Reshaping a minibinder against a fungal cell wall protein

A lone arginine stands out on a mostly helical, leucine-rich patch of the antigenic cell wall galactomannoprotein from Helotiales. That patch is the site for a 70-residue minibinder built from two helices.

Target sequence: MMVSIKNVFLFTTTALAAAVPSAPGSKVVYSDLVTLDNSVLSLKASIESYTGGLLTATPVLGGITAVHLANRKAYADALIISNASLADSQIIVDFVSDTLAKHIPDSVEILESKKALFKKDQLEGTVVESLKLLKYDHDTLSAALVKKIDPKVLPQAAVAVKVIDDALAKGIVTFST

Starting binder: ESEIEKLIKFLFRPYLPYLKMFKEMMDSPGDDDDDVGEFFKEEAELLFRYIKIRMKFVKKVIKQEKKKKQ

Co-folded model of the target and the binder:
């Protein structure tokens, strides 16, 4: 009688699926953060394509609007959801750390590299006011989210929040001077 | 449709649903003391600030286009 003597436990039997939150409220906020990240990437692309002129600056202003609206949607949802589980908190904060905390500083850096073009178009004040409003959006979303995140994940969340906040604050200083 | 009209549509179309809500909130004598009322006032104020930025930009585009026609 031959009995299978080895269950081959293959570490490769499952494709690594993107981790998503399990609770409905956490799923909604996660989806909002995905939408926000997509809007940040679209804004980044519009800044990369800006070469001067008020008509070619229009996609940049449209992108800023999209980022604002996605941010406020996430903020509204974060205010009303129940506290996220440890697992859902980790998934949410990992997503922010891996995406928004990289893409927002990158976008601001590219924006700063085009200061001379914005100055020529007399749009530096427009950029400053836009960044101040987006920083307010970030500050309010971050405050709402941290109230819902498991305490064990808060140190990681604070790092991501600070990275984004510092990038926005730096951009405001750059375009103010 | 002119390029200026396309610009205006592009910049303001995302705000159209919020403009109707904003007008209704301004016209309604709501209870300013409840938390829901305060939330909607903040949202309306923020949206209005973004609209002001857009209006300033549109005025610059219109002024620039008038100079090109001279």
């Amino acid at each position: 009688m031959m009995v299978s003597i080895k269950n081959v436990f293959l570490f490769t039997t499952t494709a690594l699926a993107a981790a998503v939150p399990s609770a409905p409220g956490s799923k909604v906020v996660y989806s909002d953060l995905v939408t926000l990240d997509n809007s940040v990437l679209s804004l980044k692309a519009s800044i990369e394509s800006y070469t001067g002129g008020l008509l070619t600056a229009t996609p940049v202003l449209g992108g800023i609007t999209a980022v604002h609206l996605a941010n406020r949607k996430a903020y509204a949802d974060a205010l009303i959801i129940s506290n996220a589980s440890l697992a859902d908190s980790q998934i949410i904060v990992d997503f922010v750390s891996d995406t928004l905390a990289k893409h927002i500083p990158d976008s601001v850096e590219i924006l700063e590299s085009k200061k001379a073009l914005f100055k020529k178009d007399q749009l530096e004040g427009t950029v400053v006011e836009s960044l101040k409003l987006l920083k307010y959006d970030h500050d309010t979303l971050s405050a709402a989210l941290v109230k819902k995140i498991d305490p064990k994940v808060l140190p990681q969340a604070a790092v991501a929040v600070k990275v984004i906040d510092d990038a926005l604050a730096k951009g405001i200083v750059t375009f103010s001077t | 449709e002119s390029e200026i009209e396309k610009l205006i549509k592009f910049l303001f179309r995302p705000y159209l649903p919020y403009l109707k809500m904003f007008k209704e909130m301004m016209d309604s004598p709501g209870d300013d003391d409840d938390d829901v009322g305060e939330f909607f006032k903040e949202e309306a104020e923020l949206l209005f600030r973004y609209i002001k930025i857009r209006m300033k930009f549109v005025k610059k585009v219109i002024k620039q286009e008038k100079k090109k026609k001279q």

Every structure here is a model, and every verdict on binding is computed rather than measured. The starting design has no reliable placement on the target. Each variant changes binder residues in the reference, meaning the best design so far.

1. What comes of changing Lys60 to Ile and Glu65 to Asp, both in the second helix? Prediction: computed binding stays about level. The binder still finds no convincing position, so there are no contacts to compare. The starting design remains the reference.

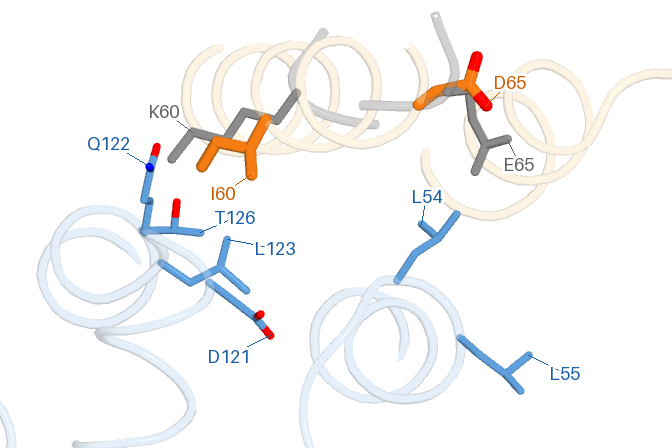
Lys60 to Ile and Glu65 to Asp with target Leu54, Leu55 and Asp121 to Leu123, showing old side chains in gray, new ones in orange and target residues in blue. In every panel, a dashed line is a polar contact in that particular model; the text goes by what most predictions agree on, which may be fewer bonds.

2. What about Leu7 to Ile, in the first helix, with Lys60 to Leu? Prediction: the pair is predicted to strengthen binding, and becomes the reference. The binder now settles, with Ile7 against target Thr58 and Leu60 grazing target Leu54 and Asp121 to Leu123. Either change could be responsible, though the previous variant suggests that removing the lysine is not enough.

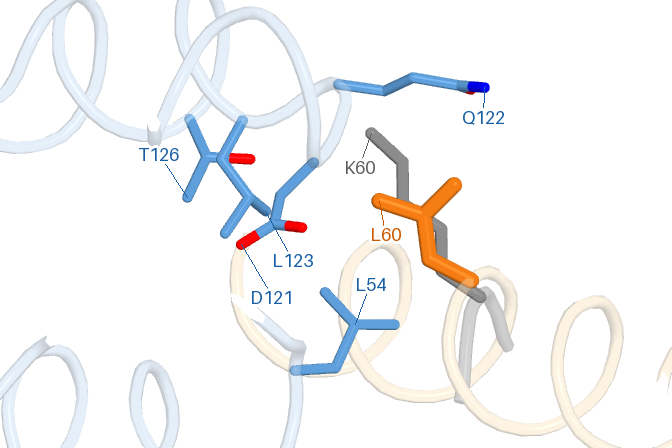
Lys60 to Leu with target Leu54, Asp121, Gln122 and Leu123.

3. How do Tyr18 to Phe, Arg54 to Glu and Phe57 to Ile fare? Prediction: about equal by the score, so none is kept. Phe18 still rests on target Leu69. Glu54 retains a hydrogen bond to target Thr65 but gives up the arginine's contacts with target Leu61. Ile57 keeps the phenylalanine's hydrophobic seat among target Leu54, Ala57, Thr58 and Leu61, losing only Leu123.

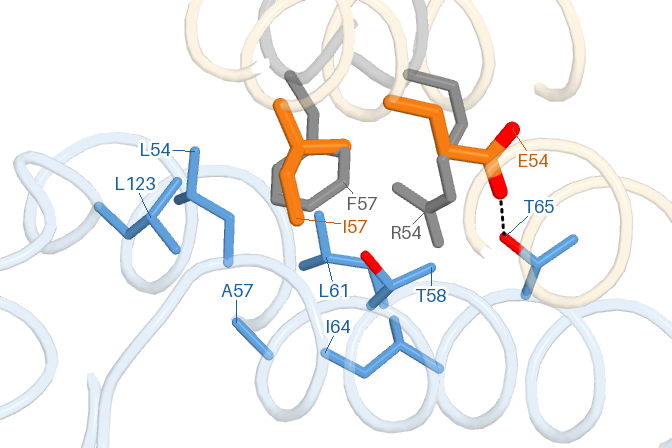
Phe57 to Ile and Arg54 to Glu with target Leu54, Leu61, Thr65 and Leu123.

4. And Phe57 to Ile alongside Ile7 to Val and Leu46 to Gln? Prediction: computed binding goes down sharply, and the set is dropped. The binder no longer docks reliably. Since Ile57 was tolerated before, suspicion falls on the shorter Val7, or on polar Gln46 replacing a leucine nestled against target His68, Arg72 and Tyr136.

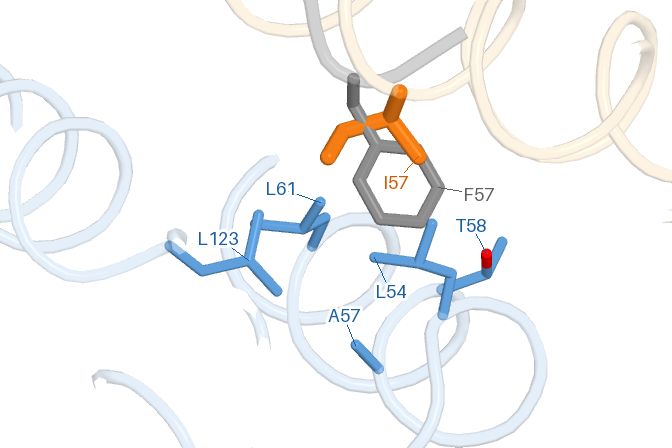
Phe57 to Ile with target Leu54, Ala57, Thr58, Leu61 and Leu123.

5. Does Phe10 to Tyr, in the first helix, matter? Prediction: computed binding hardly moves, and the reference stands. Both rings lie over target Thr58, Pro59 and Gly62, and the added hydroxyl finds no new partner.

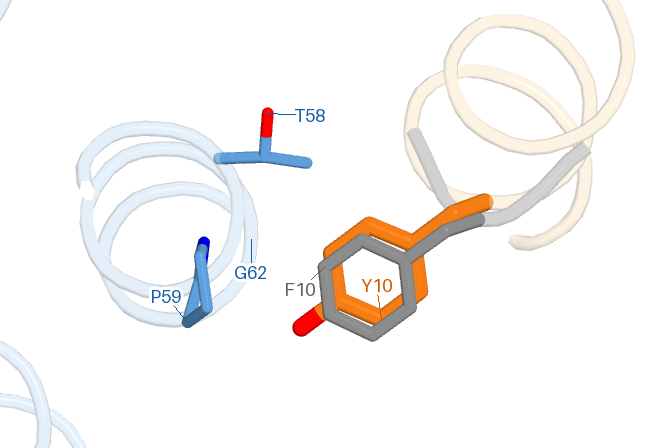
Phe10 to Tyr with target Thr58, Pro59 and Gly62.

6. What does Val61 to Ala do, late in the second helix? Prediction: it ties by the score and is not kept. Alanine only brushes target Leu54, which valine pressed against, and binder Phe10 leaves target Gly62. Those contacts appear dispensable.

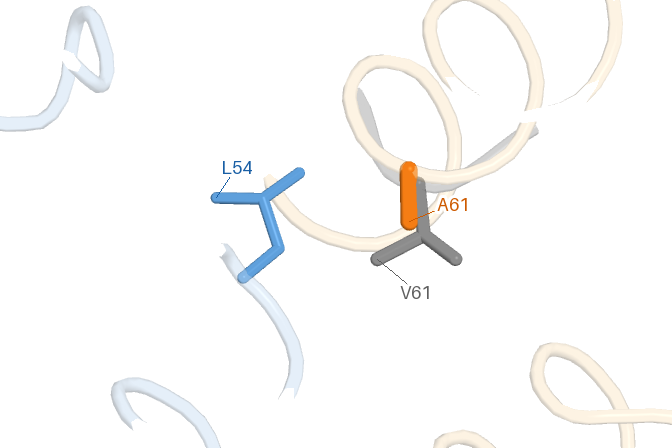
Val61 to Ala with target Leu54.

7. What if Glu43, in the second helix, changes to Asp? Prediction: this is predicted to improve binding, and is carried forward. The shorter acid keeps the salt bridge to target Arg72 while giving up its packing there. New hydrogen bonds link binder Tyr15 to target Thr65, and binder Tyr50 to target Asp137 and the Leu134 backbone, so the binder may be seated better.

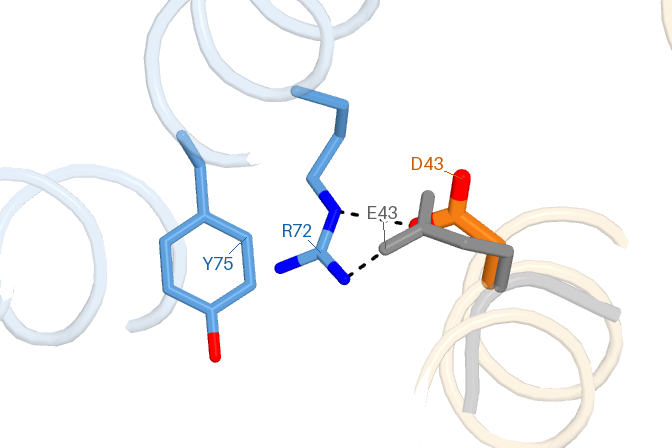
Glu43 to Asp with target Arg72 and Tyr75.

8. How about Phe39 to Leu, one turn earlier? Prediction: computed binding goes up, giving a new reference. Leucine meets target Tyr75 and Ala76 just as the ring did. Binder Glu42 gains packing with target Arg72, and binder Leu60 with target Gln122, although Tyr50 loses its recent hydrogen bonds. The smaller side chain perhaps lets the helix settle closer.

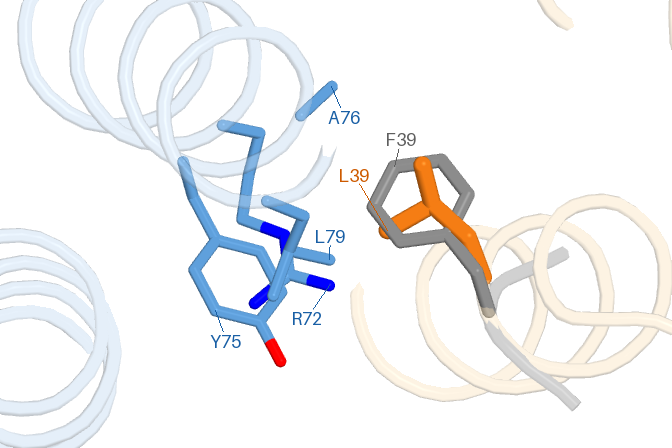
Phe39 to Leu with target Arg72, Tyr75, Ala76 and Leu79.

9. What follows from Glu3 to Leu, Phe10 to Tyr and Asp35 to Leu? Prediction: superior by the score, and all three stay. Position 3 still just skims target Leu55, and Tyr10 repeats the old ring's contacts. Leu35 reaches target Leu79, where the aspartate had no lasting contact. That hydrophobic pairing is the likeliest explanation, though it is never tested alone.

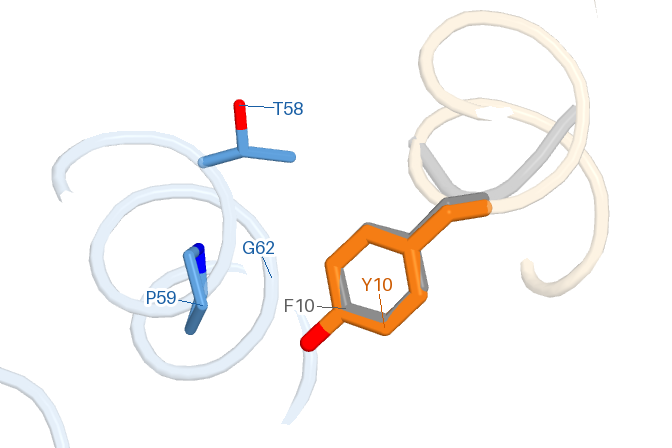
Phe10 to Tyr with target Thr58, Pro59 and Gly62.

10. What of Phe22 to Arg, Asp31 to Pro in the loop, and Met55 to Gln? Prediction: the trio is predicted to weaken binding, and is discarded. None of the original residues touched the target consistently. Arg22 now grazes target Arg72, Lys73 and Ala76, bringing like charges near each other, and binder Tyr15 loses its hydrogen bond to target Thr65. The other two changes might affect the binder's own fold.

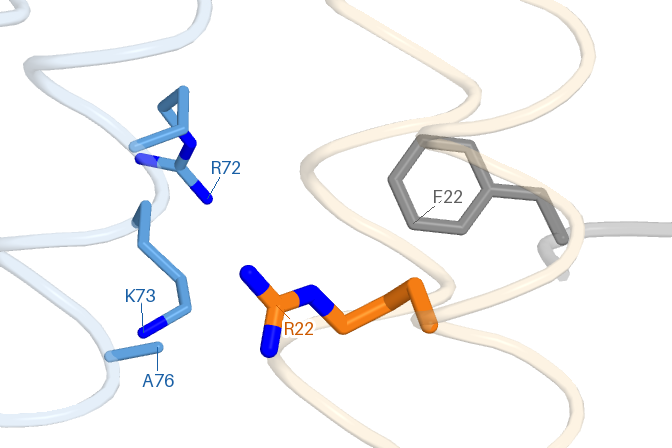
Phe22 to Arg with target Arg72, Lys73 and Ala76, the old binder overlaid on the new pose.

11. And Phe22 to Arg with Ala44 to Val? Prediction: computed binding is essentially unchanged, as is the reference. Arg22 skims the same residues, Val44 stays off the target, and binder Tyr15 switches its hydrogen bond to target His68. The arginine alone therefore seems a poor explanation for the previous loss.

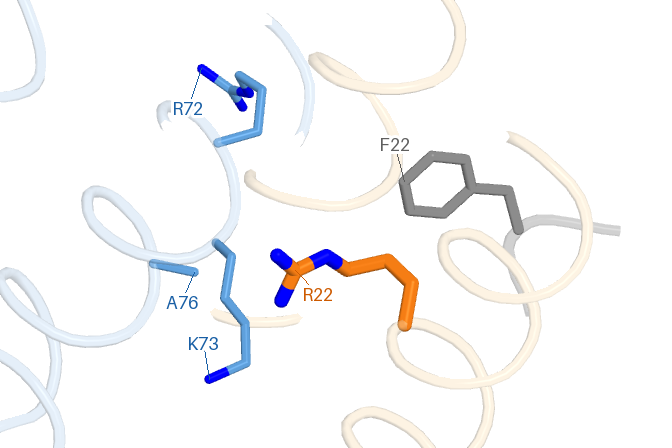
Phe22 to Arg with target Arg72, Lys73 and Ala76, the old binder again overlaid on the new pose.

12. Does Gln64 to Glu, near the binder's end, make a difference? Prediction: level by the score, so glutamine stays. These similarly shaped side chains both lean on target Leu54, apparently regardless of charge.

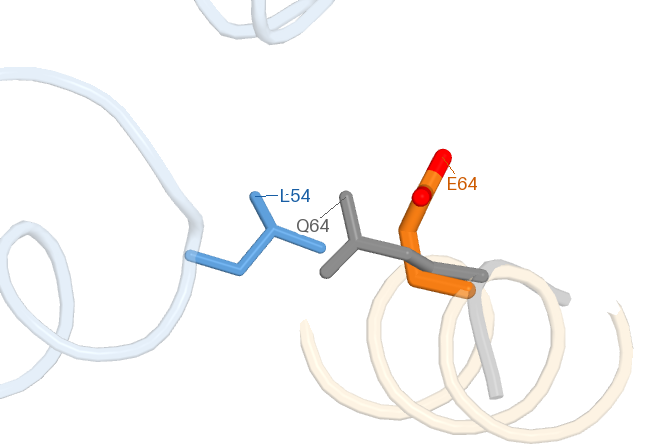
Gln64 to Glu with target Leu54.

13. What happens with Arg49 to Gly and Arg54 to Asn? Prediction: computed binding holds steady, and neither is adopted. Gly49 nearly lets go of target Leu133, and Asn54 loses the hydrogen bonds to target Thr65 and the Leu61 backbone. Binder Tyr50 may compensate through new hydrogen bonds to the target backbone at Leu133 and Leu134.

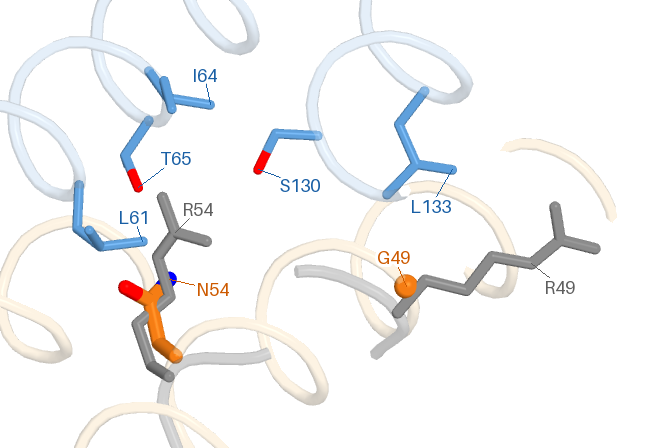
Arg54 to Asn and Arg49 to Gly with target Leu61, Thr65 and Leu133.

14. How do Leu47 to Phe and Ile53 to Ser do, midway along the second helix? Prediction: they are predicted to impair binding severely, and are left behind. Phe47 newly brushes target His68, while Ser53 still meets target Glu129. Binder Glu42 loses its salt bridge to target Arg72 and its hydrogen bond to target Tyr136, and binder Arg49 approaches the like-charged target Lys132. Added bulk or lost hydrophobic surface may have shifted the helix.

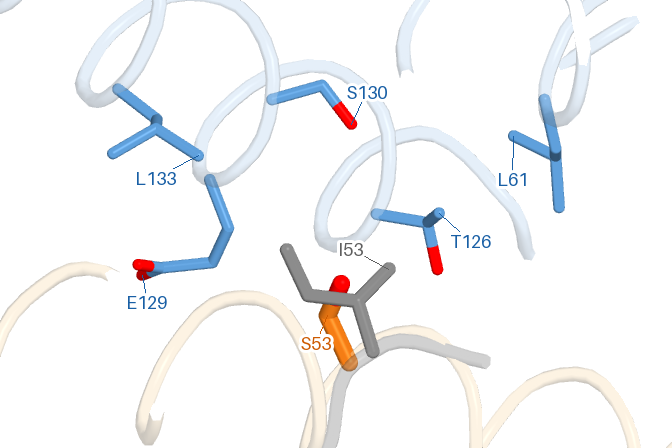
Ile53 to Ser with target Leu61, Thr126, Glu129 and Leu133.

15. What does Tyr15 to His do in the first helix? Prediction: inferior by the score, so it is not kept. The shorter ring still touches target Thr65 but lacks tyrosine's hydrogen bond to it, which plausibly explains the drop.

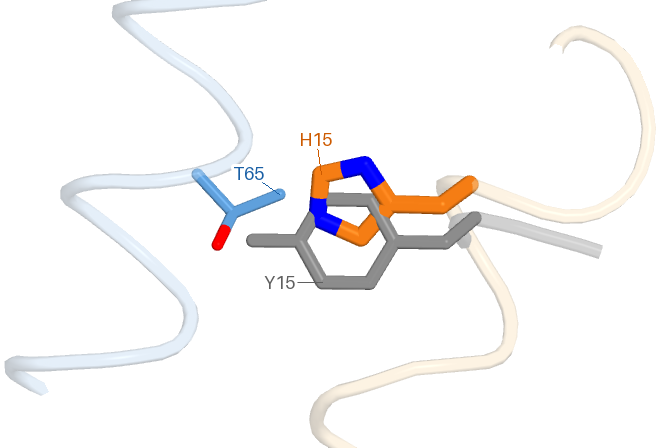
Tyr15 to His with target Thr65.

16. And Tyr15 to His together with Gly37 to Lys and Leu47 to Ser? Prediction: computed binding rises, and this becomes the reference. His15 now makes the hydrogen bond to target Thr65, while binder Ile53 gains target Thr126 and binder Leu60 regains target Gln122. Positions 37 and 47 have no lasting target contact before or after, so their help is presumably indirect, perhaps because lysine suits a helix better than glycine.

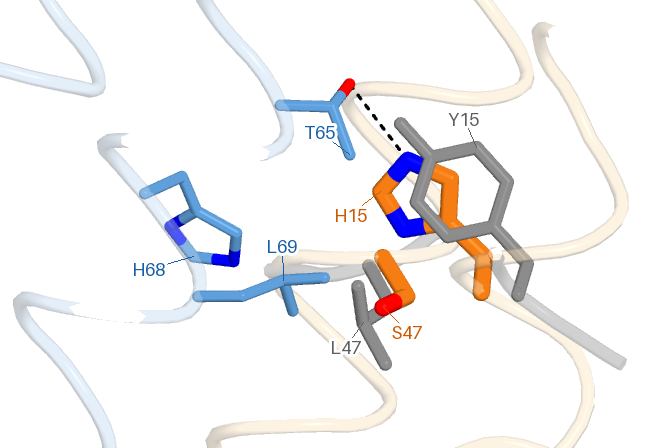
Tyr15 to His and Leu47 to Ser with target Thr65, His68 and Leu69.

That last variant is the best overall, with a confidently modelled interface and far better predicted binding than the start.

Final binder: ESLIEKIIKYLFRPHLPYLKMFKEMMDSPGDDDDLVKELFKEDAELSFRYIKIRMKFVKLVIKQEKKKKQ

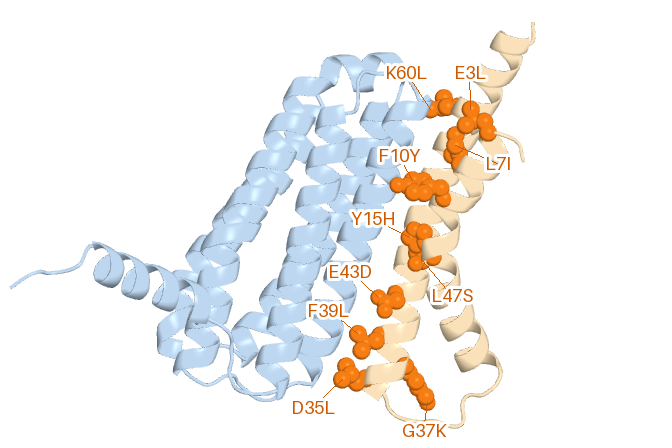
The final complex, with the target pale blue, the binder pale orange and side chains that differ from the start as orange spheres.

What does this target want? The predictions favor a long hydrophobic contact with a few polar anchors. On the binder's first helix, that means Ile7 and Leu11 against target Thr58, an aromatic ring at 10, and a side chain at 15 that hydrogen-bonds to target Thr65. On the second, Leu35 and Leu39 cover target Leu79, Leu46 and Tyr50 meet target His68, and a large hydrophobic residue at 57 sits by target Leu54 and Leu61. Target Arg72 is best served by two binder acids, Glu42 and the shorter Asp43.

Binder positions 49, 54, 61 and 64 look forgiving. The predictions argue against losing the bonds to target Arg72, or leaving binder position 15 without a hydrogen bond. They also caution against pairing Val7 with Gln46, or Phe47 with Ser53, in the binder, although no single change can be blamed for either large loss.